Researcher: The target is the mobilization protein from Cellulophaga baltica.

Target sequence: MKKTKKTVIQFRCGIYEKKLLKKRAQKAGLSLSEFCLRAALDIKVVEILNQEQVECYKTLMKFSNNFTAIGNMYRKHNPQLTEEVYALAKEIKEHLNNFKQ

Starting minibinder: MSENLKKVKALKEKAEKLLKKLKKQAKESGGDDEDTKILKKLIKNMKIAVKAAKKLKKLVEKENQ

In silico complex, binder last:
């Protein structure tokens, strides 16, 4: 869509829908109108993590890497538990990538 | 409930279940051999990860009020 002149799109929604949209826009670091426009145009919106969440994810990532190393040392003795350790480490890494991508 | 909250809850639950399995294995080993020492390291690491997952769950719940 070409945007050569400033125009307005208006729509109606419920009170709780407006509150939810405002919260989602705030988490994305966007104005309400910018968030709605990007969502309608199918543009990916990535949530911004607060500092406390970032520290939790850094801790999880650090120990995800440690799980891989320790799992390698334990693999011969209990392959089933080791595979569960690897699966958890992979899940942590994948979860983190959803916020960066 | 947001998709992120669902994922964090699942992560916390999986970590807690795995910790329980690791502790059970360590109790059944009962020795001080190399396998038990490696298992204790894994348990120590898992406890820290469970704490981080629990804190993350609380923070995400607060964001979804």
């Amino acid at each position: 869509m070409k945007k050569t002149k400033k125009t307005v799109i208006q729509f109606r929604c419920g009170i709780y829908e407006k509150k939810l949209l405002k919260k989602r826009a705030q988490k994305a670091g966007l104005s309400l109108s910018e968030f709605c426009l990007r969502a309608a145009l199918d543009i990916k919106v990535v949530e911004i993590l607060n500092q406390e969440q970032v520290e939790c994810y850094k801790t999880l990532m650090k120990f995800s890497n440690n799980f891989t190393a320790i799992g390698n040392m334990y693999r011969k003795h209990n392959p089933q538990l080791t595979e569960e350790v690897y699966a958890l480490a992979k899940e942590i890494k994948e979860h983190l990538n959803n916020f960066k991508q | 409930m947001s998709e992120n909250l669902k994922k964090v809850k699942a992560l916390k639950e999986k970590a807690e279940k795995l910790l329980k399995k690791l502790k059970k294995q360590a109790k059944e080993s009962g020795g001080d051999d190399e396998d038990t020492k490696i298992l204790k390291k894994l348990i120590k690491n898992m406890k820290i990860a469970v704490k981080a997952a629990k804190k993350l769950k609380k923070l995400v719940e607060k964001e979804n009020q």

Modeller: All structures and binding outcomes here are computed predictions, and none is an experimental measurement.

Researcher: The first trial is N4E/L39V. Binder Asn4 hydrogen-bonds to target His95 and rests against Phe99, while binder Leu39 touches target Tyr74. What happens?

Modeller: The variant is a poorer predicted binder, so the starting design remains the reference. Glu4 keeps target Phe99 but bonds to Tyr57 in place of His95. Val39 still touches target Tyr74, though packing shifts nearby. Either the new charge or the shorter side chain could be responsible.

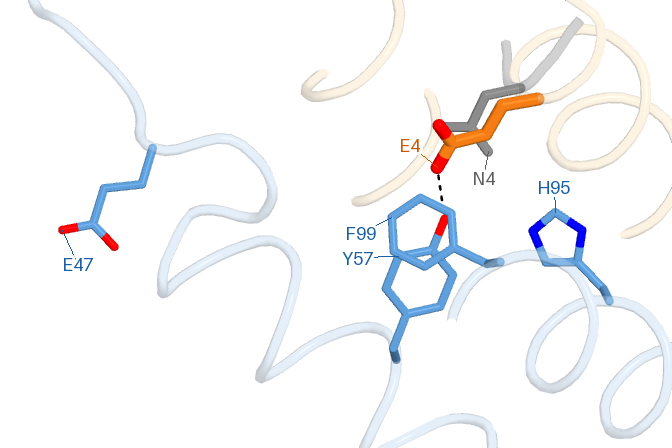
N4E with target Tyr57, His95 and Phe99, showing the old side chain in gray, the new one in orange and target residues in blue. Throughout, dashed lines are the polar contacts of just the one model drawn; the text goes by what most predictions agree on, which may be fewer bonds.

Researcher: What about K7R/D35E/A49K/N64Q? Binder Lys7 touches target His95, Asp35 hydrogen-bonds to target His77, Ala49 meets target Phe67, and Asn64 has no steady partner.

Modeller: This is expected to be a far weaker binder, and it has no reliable placement on the target. A long, charged lysine at position 49 may fit badly against the aromatic surface, but its effect is not isolated.

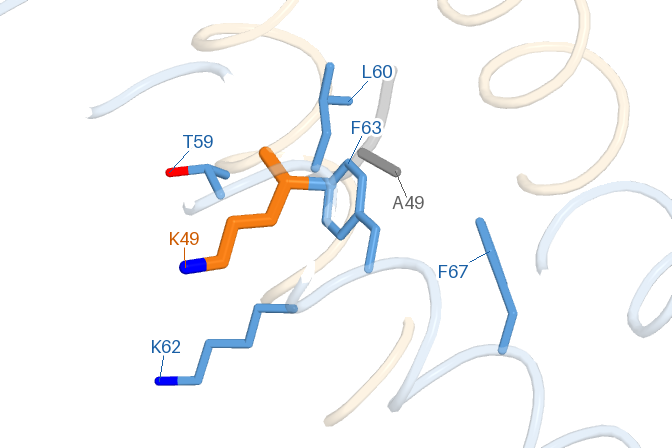
A49K with target Leu60, Phe63 and Phe67.

Researcher: In V8M/L18Y, binder Val8 only grazes target Tyr57 and His95, while Leu18 lies against target Glu84, Val85 and Leu88. How does the pair fare?

Modeller: It is disfavored by the calculation. The binding arrangement is too uncertain to give new contacts. Both side chains grow, so crowding is a possible cause.

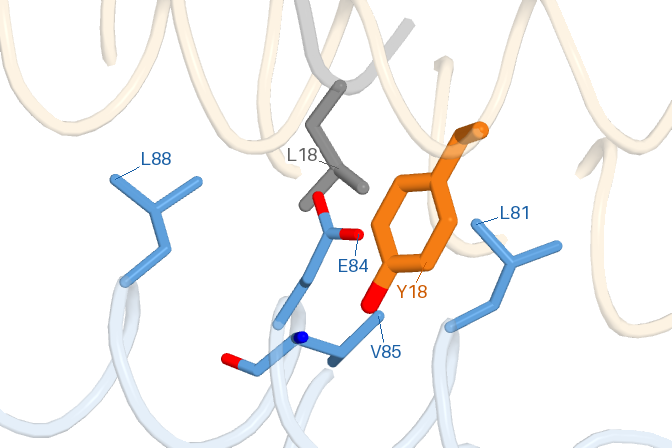
L18Y laid onto the earlier design's pose, with target Glu84, Val85 and Leu88.

Researcher: And Q25E? Binder Gln25 hydrogen-bonds to target Asn78 and leans on Leu81.

Modeller: Predicted binding is about the same, and the reference stays. Glu25 keeps both partners and adds a hydrogen bond to target Tyr74. The cost of drawing a charged group out of water may offset that gain.

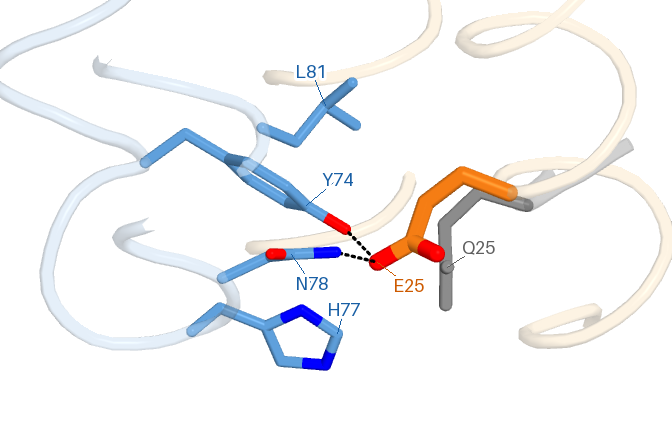
Q25E with target Tyr74, Asn78 and Leu81.

Researcher: What does I48G do? Binder Ile48 sits against target Phe63.

Modeller: It is expected to help, and the variant becomes the reference. Gly48 hardly reaches target Phe63, but binder Ala49 now meets that ring. Removing the branched side chain may let the helix settle more comfortably, even though glycine usually destabilizes helices.

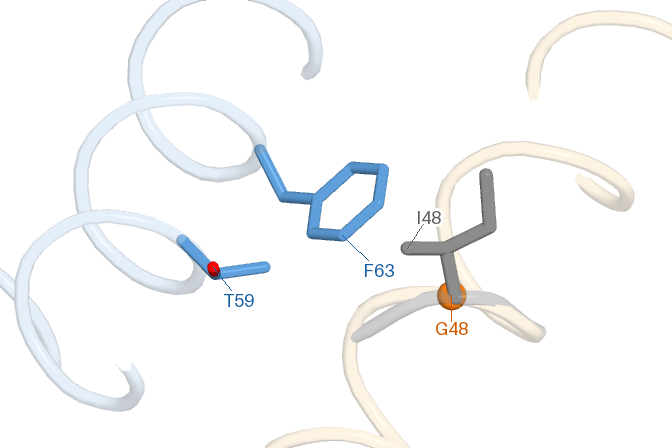
I48G with target Thr59 and Phe63.

Researcher: Next is K7R/L18I/Q25D/D35A. Binder Lys7 touches target His95, and Leu18 touches target Glu84, Val85 and Leu88. Gln25 contacts target Asn78 and Leu81, and Asp35 hydrogen-bonds to target His77.

Modeller: This outperforms the reference in silico, and all four substitutions carry forward. Arg7 and Ile18 keep the same partners. Asp25 hydrogen-bonds to target Tyr74 and Asn78 but leaves Leu81, while Ala35 touches target His77 without the bond. Binder Met46 also reaches target Val85. The short aspartate may suit that polar patch, but the credit belongs to the set.

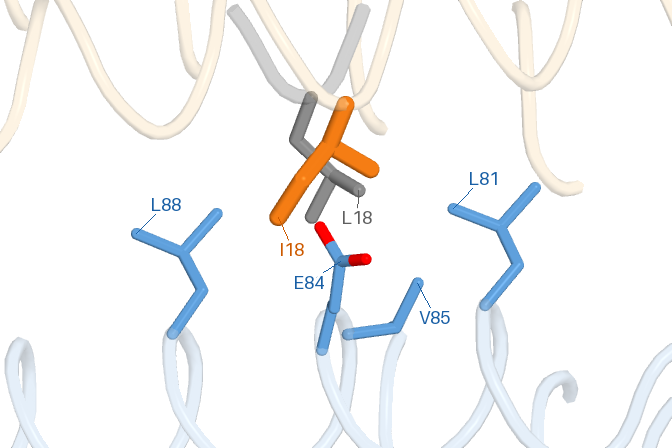
L18I with target Glu84, Val85 and Leu88.

Researcher: What of K21T/A35I/I38M/N45Y? Binder Lys21 touches target Leu81 and forms a salt bridge with Glu84. Ala35 meets target His77, and Ile38 meets target Met73 and Tyr74. Asn45 lies against target Phe63 and Phe67 and hydrogen-bonds to Asn66.

Modeller: The set is strongly disfavored by the calculation. The binder sits differently, with Ile35 against target Tyr74 and His77, while Thr21, Met38 and Tyr45 have no lasting contacts. Losing the salt bridge and hydrogen bond together may unseat it.

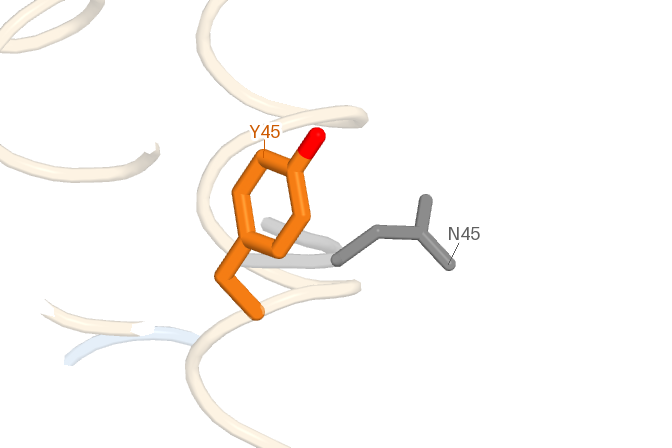
N45Y with the old binder laid onto the new pose, where no target residue is near enough to draw.

Researcher: And A10S? Binder Ala10 makes no consistent contact with the target.

Modeller: It is expected to make little difference, and is not kept. Ser10 merely brushes target Glu91, so it is probably too peripheral to matter.

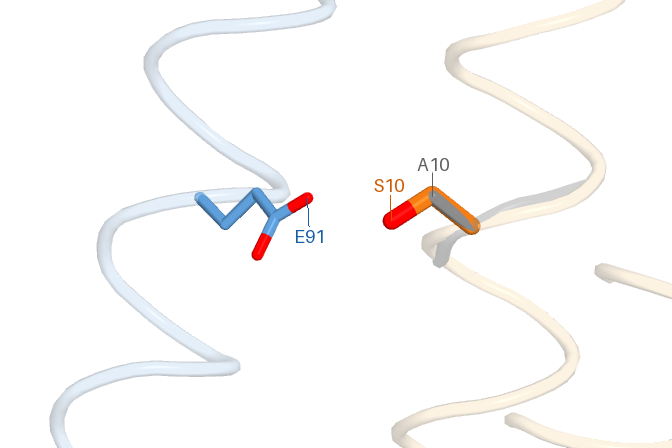
A10S with target Glu91, the old binder laid onto the new pose.

Researcher: In K17S/A52T, binder Lys17 has no steady partner, while Ala52 rests on target Thr59 and Leu60. What follows?

Modeller: The variant is expected to be a stronger binder and becomes the reference. Thr52 keeps both partners and adds target Cys56, whereas Ser17 stays off the interface. Elsewhere, binder Asn4 gains a hydrogen bond to target His95, while Leu11 loses target His95 and Met46 loses target Val85. Threonine plausibly fills spare room, though Ser17 could contribute indirectly.

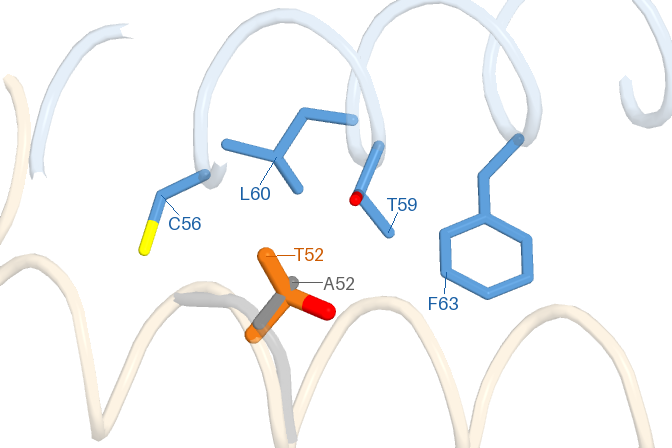
A52T with target Cys56, Thr59 and Leu60.

Researcher: R7K/G48I restores two starting residues. Binder Arg7 touches target His95, and Gly48 grazes target Phe63.

Modeller: The pair is expected to hurt. Lys7 still touches target His95. Ile48 regains target Phe63, but binder Ala49 loses that ring and Asn45 loses its packing against target Asn66. This fits the earlier suggestion that bulk at position 48 hinders its neighbors, although Lys7 may share the blame.

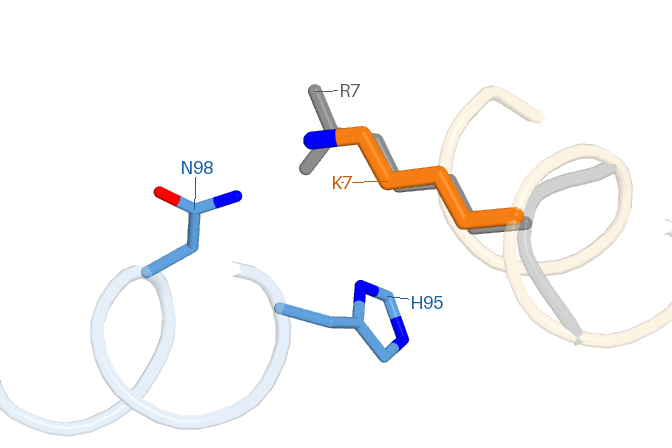
R7K with target His95 and Asn98.

Researcher: How about E3H/K21R/N45Y/L59N? Binder Glu3 has no regular partner, and Lys21 contacts target Leu81 and Glu84. Asn45 meets target Phe63, Asn66 and Phe67, and Leu59 lies on target Glu52 and Gln53.

Modeller: It underperforms in silico. His3 skims target Glu47, and Arg21 preserves the salt bridge. Tyr45 adds target Ile70 but loses the hydrogen bond to Asn66, and binder Asn4 loses its bond to target His95. Asn59 hydrogen-bonds to target Asn50, Glu52 and Gln53, but such bonds compete with water and may not repay the losses.

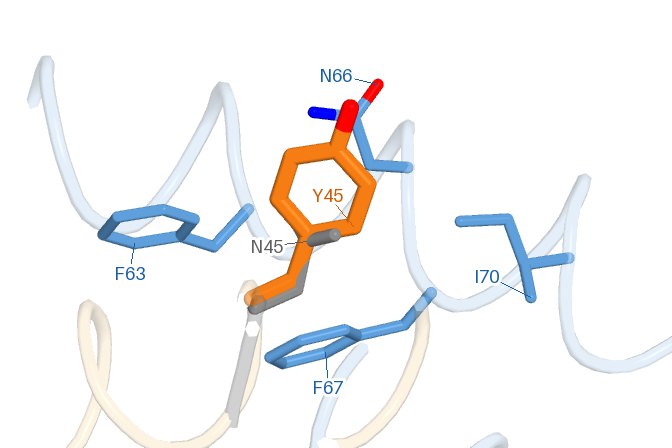
N45Y with target Phe63, Asn66, Phe67 and Ile70.

Researcher: What does N4E do alone? In this reference, binder Asn4 hydrogen-bonds to target Tyr57 and His95 and touches Phe99.

Modeller: It gives a far poorer predicted binder, with no dependable binding arrangement. Glutamate is longer and charged, and cannot donate a side-chain hydrogen bond. Some combination of those differences probably fits this site badly.

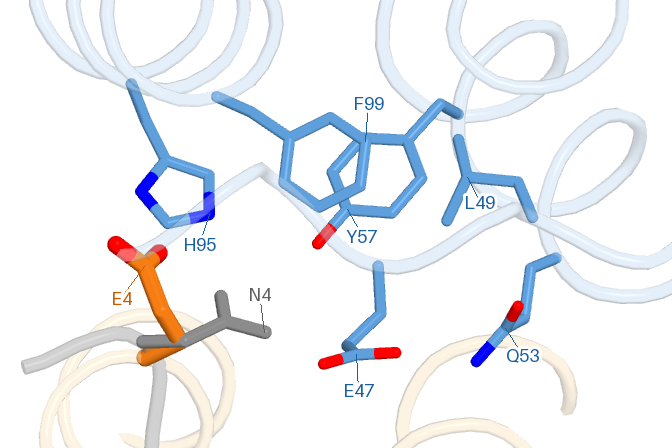
N4E with target Glu47, Tyr57, His95 and Phe99.

Researcher: And N45I/L56T? Binder Asn45 bonds to target Asn66 beside Phe63 and Phe67, while Leu56 contacts target Gln53, Cys56 and Tyr57.

Modeller: These substitutions are expected to hurt greatly. Ile45 reaches target Ile70 but cannot make the Asn66 hydrogen bond. Thr56 loses target Gln53, and binder Leu11 loses target Leu88. The missing bond and the smaller, more polar residue at 56 may both matter.

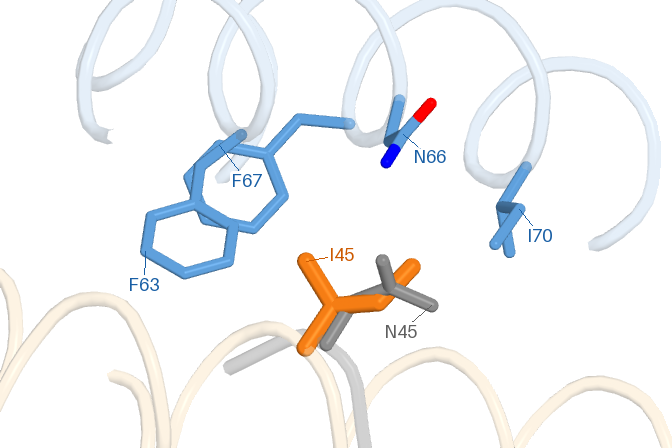
N45I with target Phe63, Asn66, Phe67 and Ile70.

Researcher: Next is N4D/A35L/L39K/A53I. Binder Asn4 contacts target Tyr57, His95 and Phe99. Ala35 touches target His77, Leu39 touches target Tyr74, and Ala53 just reaches target Leu60.

Modeller: The calculation rates it about level with the reference, which stays. Asp4 loses its hydrogen bonds and only brushes target His95. Leu35 keeps target His77, Lys39 keeps Tyr74 and bonds to His77, and Ile53 settles against target Leu60. Binder Asp25 switches a bond from target Asn78 to His77. These gains may balance a loss at position 4, or aspartate may be better tolerated there than glutamate.

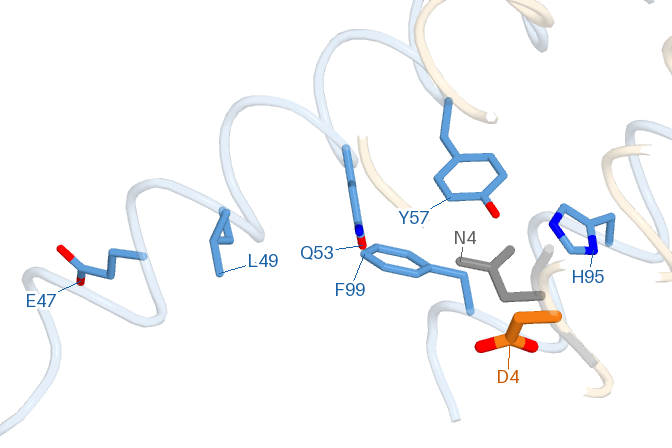
N4D with target Tyr57, His95 and Phe99.

Researcher: In M46I/L59T, binder Met46 spans target Phe67 and Leu88, and Leu59 touches target Glu52 and Gln53. What is the result?

Modeller: The variant is expected to be a weaker binder. Ile46 loses target Leu88 and Thr59 loses target Glu52, although binder Ala15 and Lys55, respectively, pick them up. The shorter side chains, branched near the backbone, probably cover these surfaces less well.

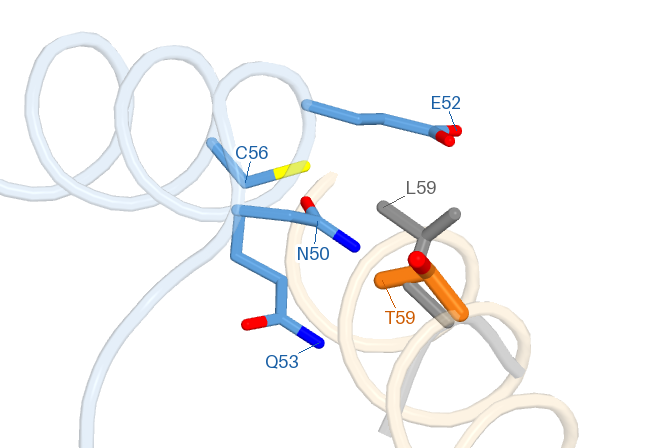
L59T with target Glu52 and Gln53.

Researcher: And L59I alone, replacing the same leucine against target Glu52 and Gln53?

Modeller: Predicted binding is essentially unchanged, so Leu59 stays. Ile59 keeps target Glu52 and loses Gln53, which suggests some tolerance at this position.

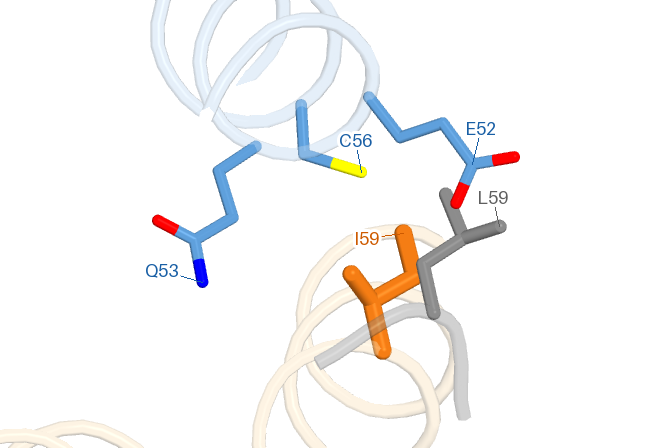
L59I with target Glu52, Gln53 and Cys56.

Researcher: What about A35D/E63L? Binder Ala35 touches target His77, and Glu63 lightly contacts target Ile48, Asn50 and Gln53.

Modeller: It underperforms by a wide margin in silico, with no trustworthy placement from which to read contacts. Asp35 is present in the starting design but might now repel binder Asp25, while Leu63 removes a charge at the interface's edge. The cause remains unresolved.

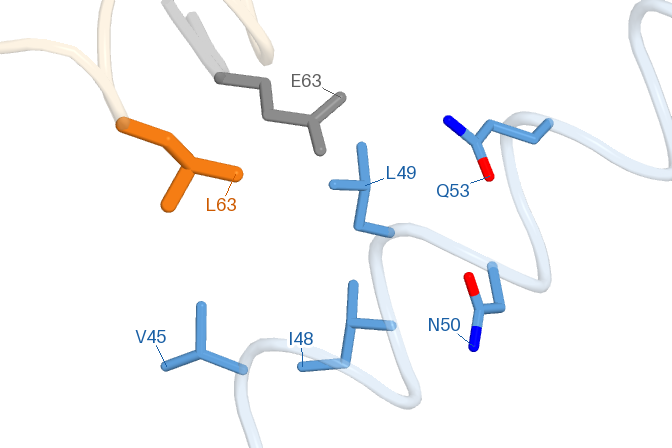
E63L with target Ile48, Asn50 and Gln53.

Researcher: Which design is best overall?

Modeller: It carries K7R/K17S/L18I/Q25D/D35A/I48G/A52T and is a far better predicted binder than the start, with a confidently modelled interface.

Final sequence: MSENLKRVKALKEKAESILKKLKKDAKESGGDDEATKILKKLIKNMKGAVKTAKKLKKLVEKENQ

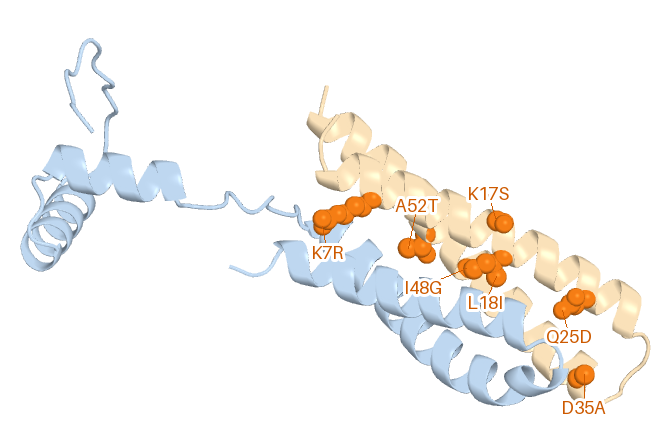
The final complex, with the target pale blue, the binder pale orange and side chains that differ from the start as orange spheres.

Researcher: What does this target want from a binder?

Modeller: The predictions favor two helices with a largely hydrophobic face. On the first, binder Leu11, Ile18 and Leu22 cover target Leu81, Val85, Leu88 and Ile92. On the second, Ile38, Leu39, Leu42 and Met46 cover the target surface around Phe67, Ile70 and Tyr74, and Leu56 meets target Cys56 and Tyr57.

Small residues are favored near target Phe63, with glycine at binder position 48 and alanine at 49. Threonine at 52 and alanine at 35 also fit, though each is favored only as part of a set.

The favored design adds specific polar pairings: binder Asn4 with target Tyr57 and His95, Asn45 with target Asn66, and Asp25 with target Tyr74 and Asn78. Binder Lys14 and Lys21 form salt bridges with target Glu91 and Glu84, respectively.

The clearest thing to avoid is glutamate at binder position 4. With less certainty, because the substitutions come in groups, the predictions also disfavor bulk at 48, lysine at 49, tyrosine at 18, replacing Asn45 with tyrosine or isoleucine, and shortening Met46 or Leu56. Extra hydrogen bonds do not by themselves ensure stronger predicted binding.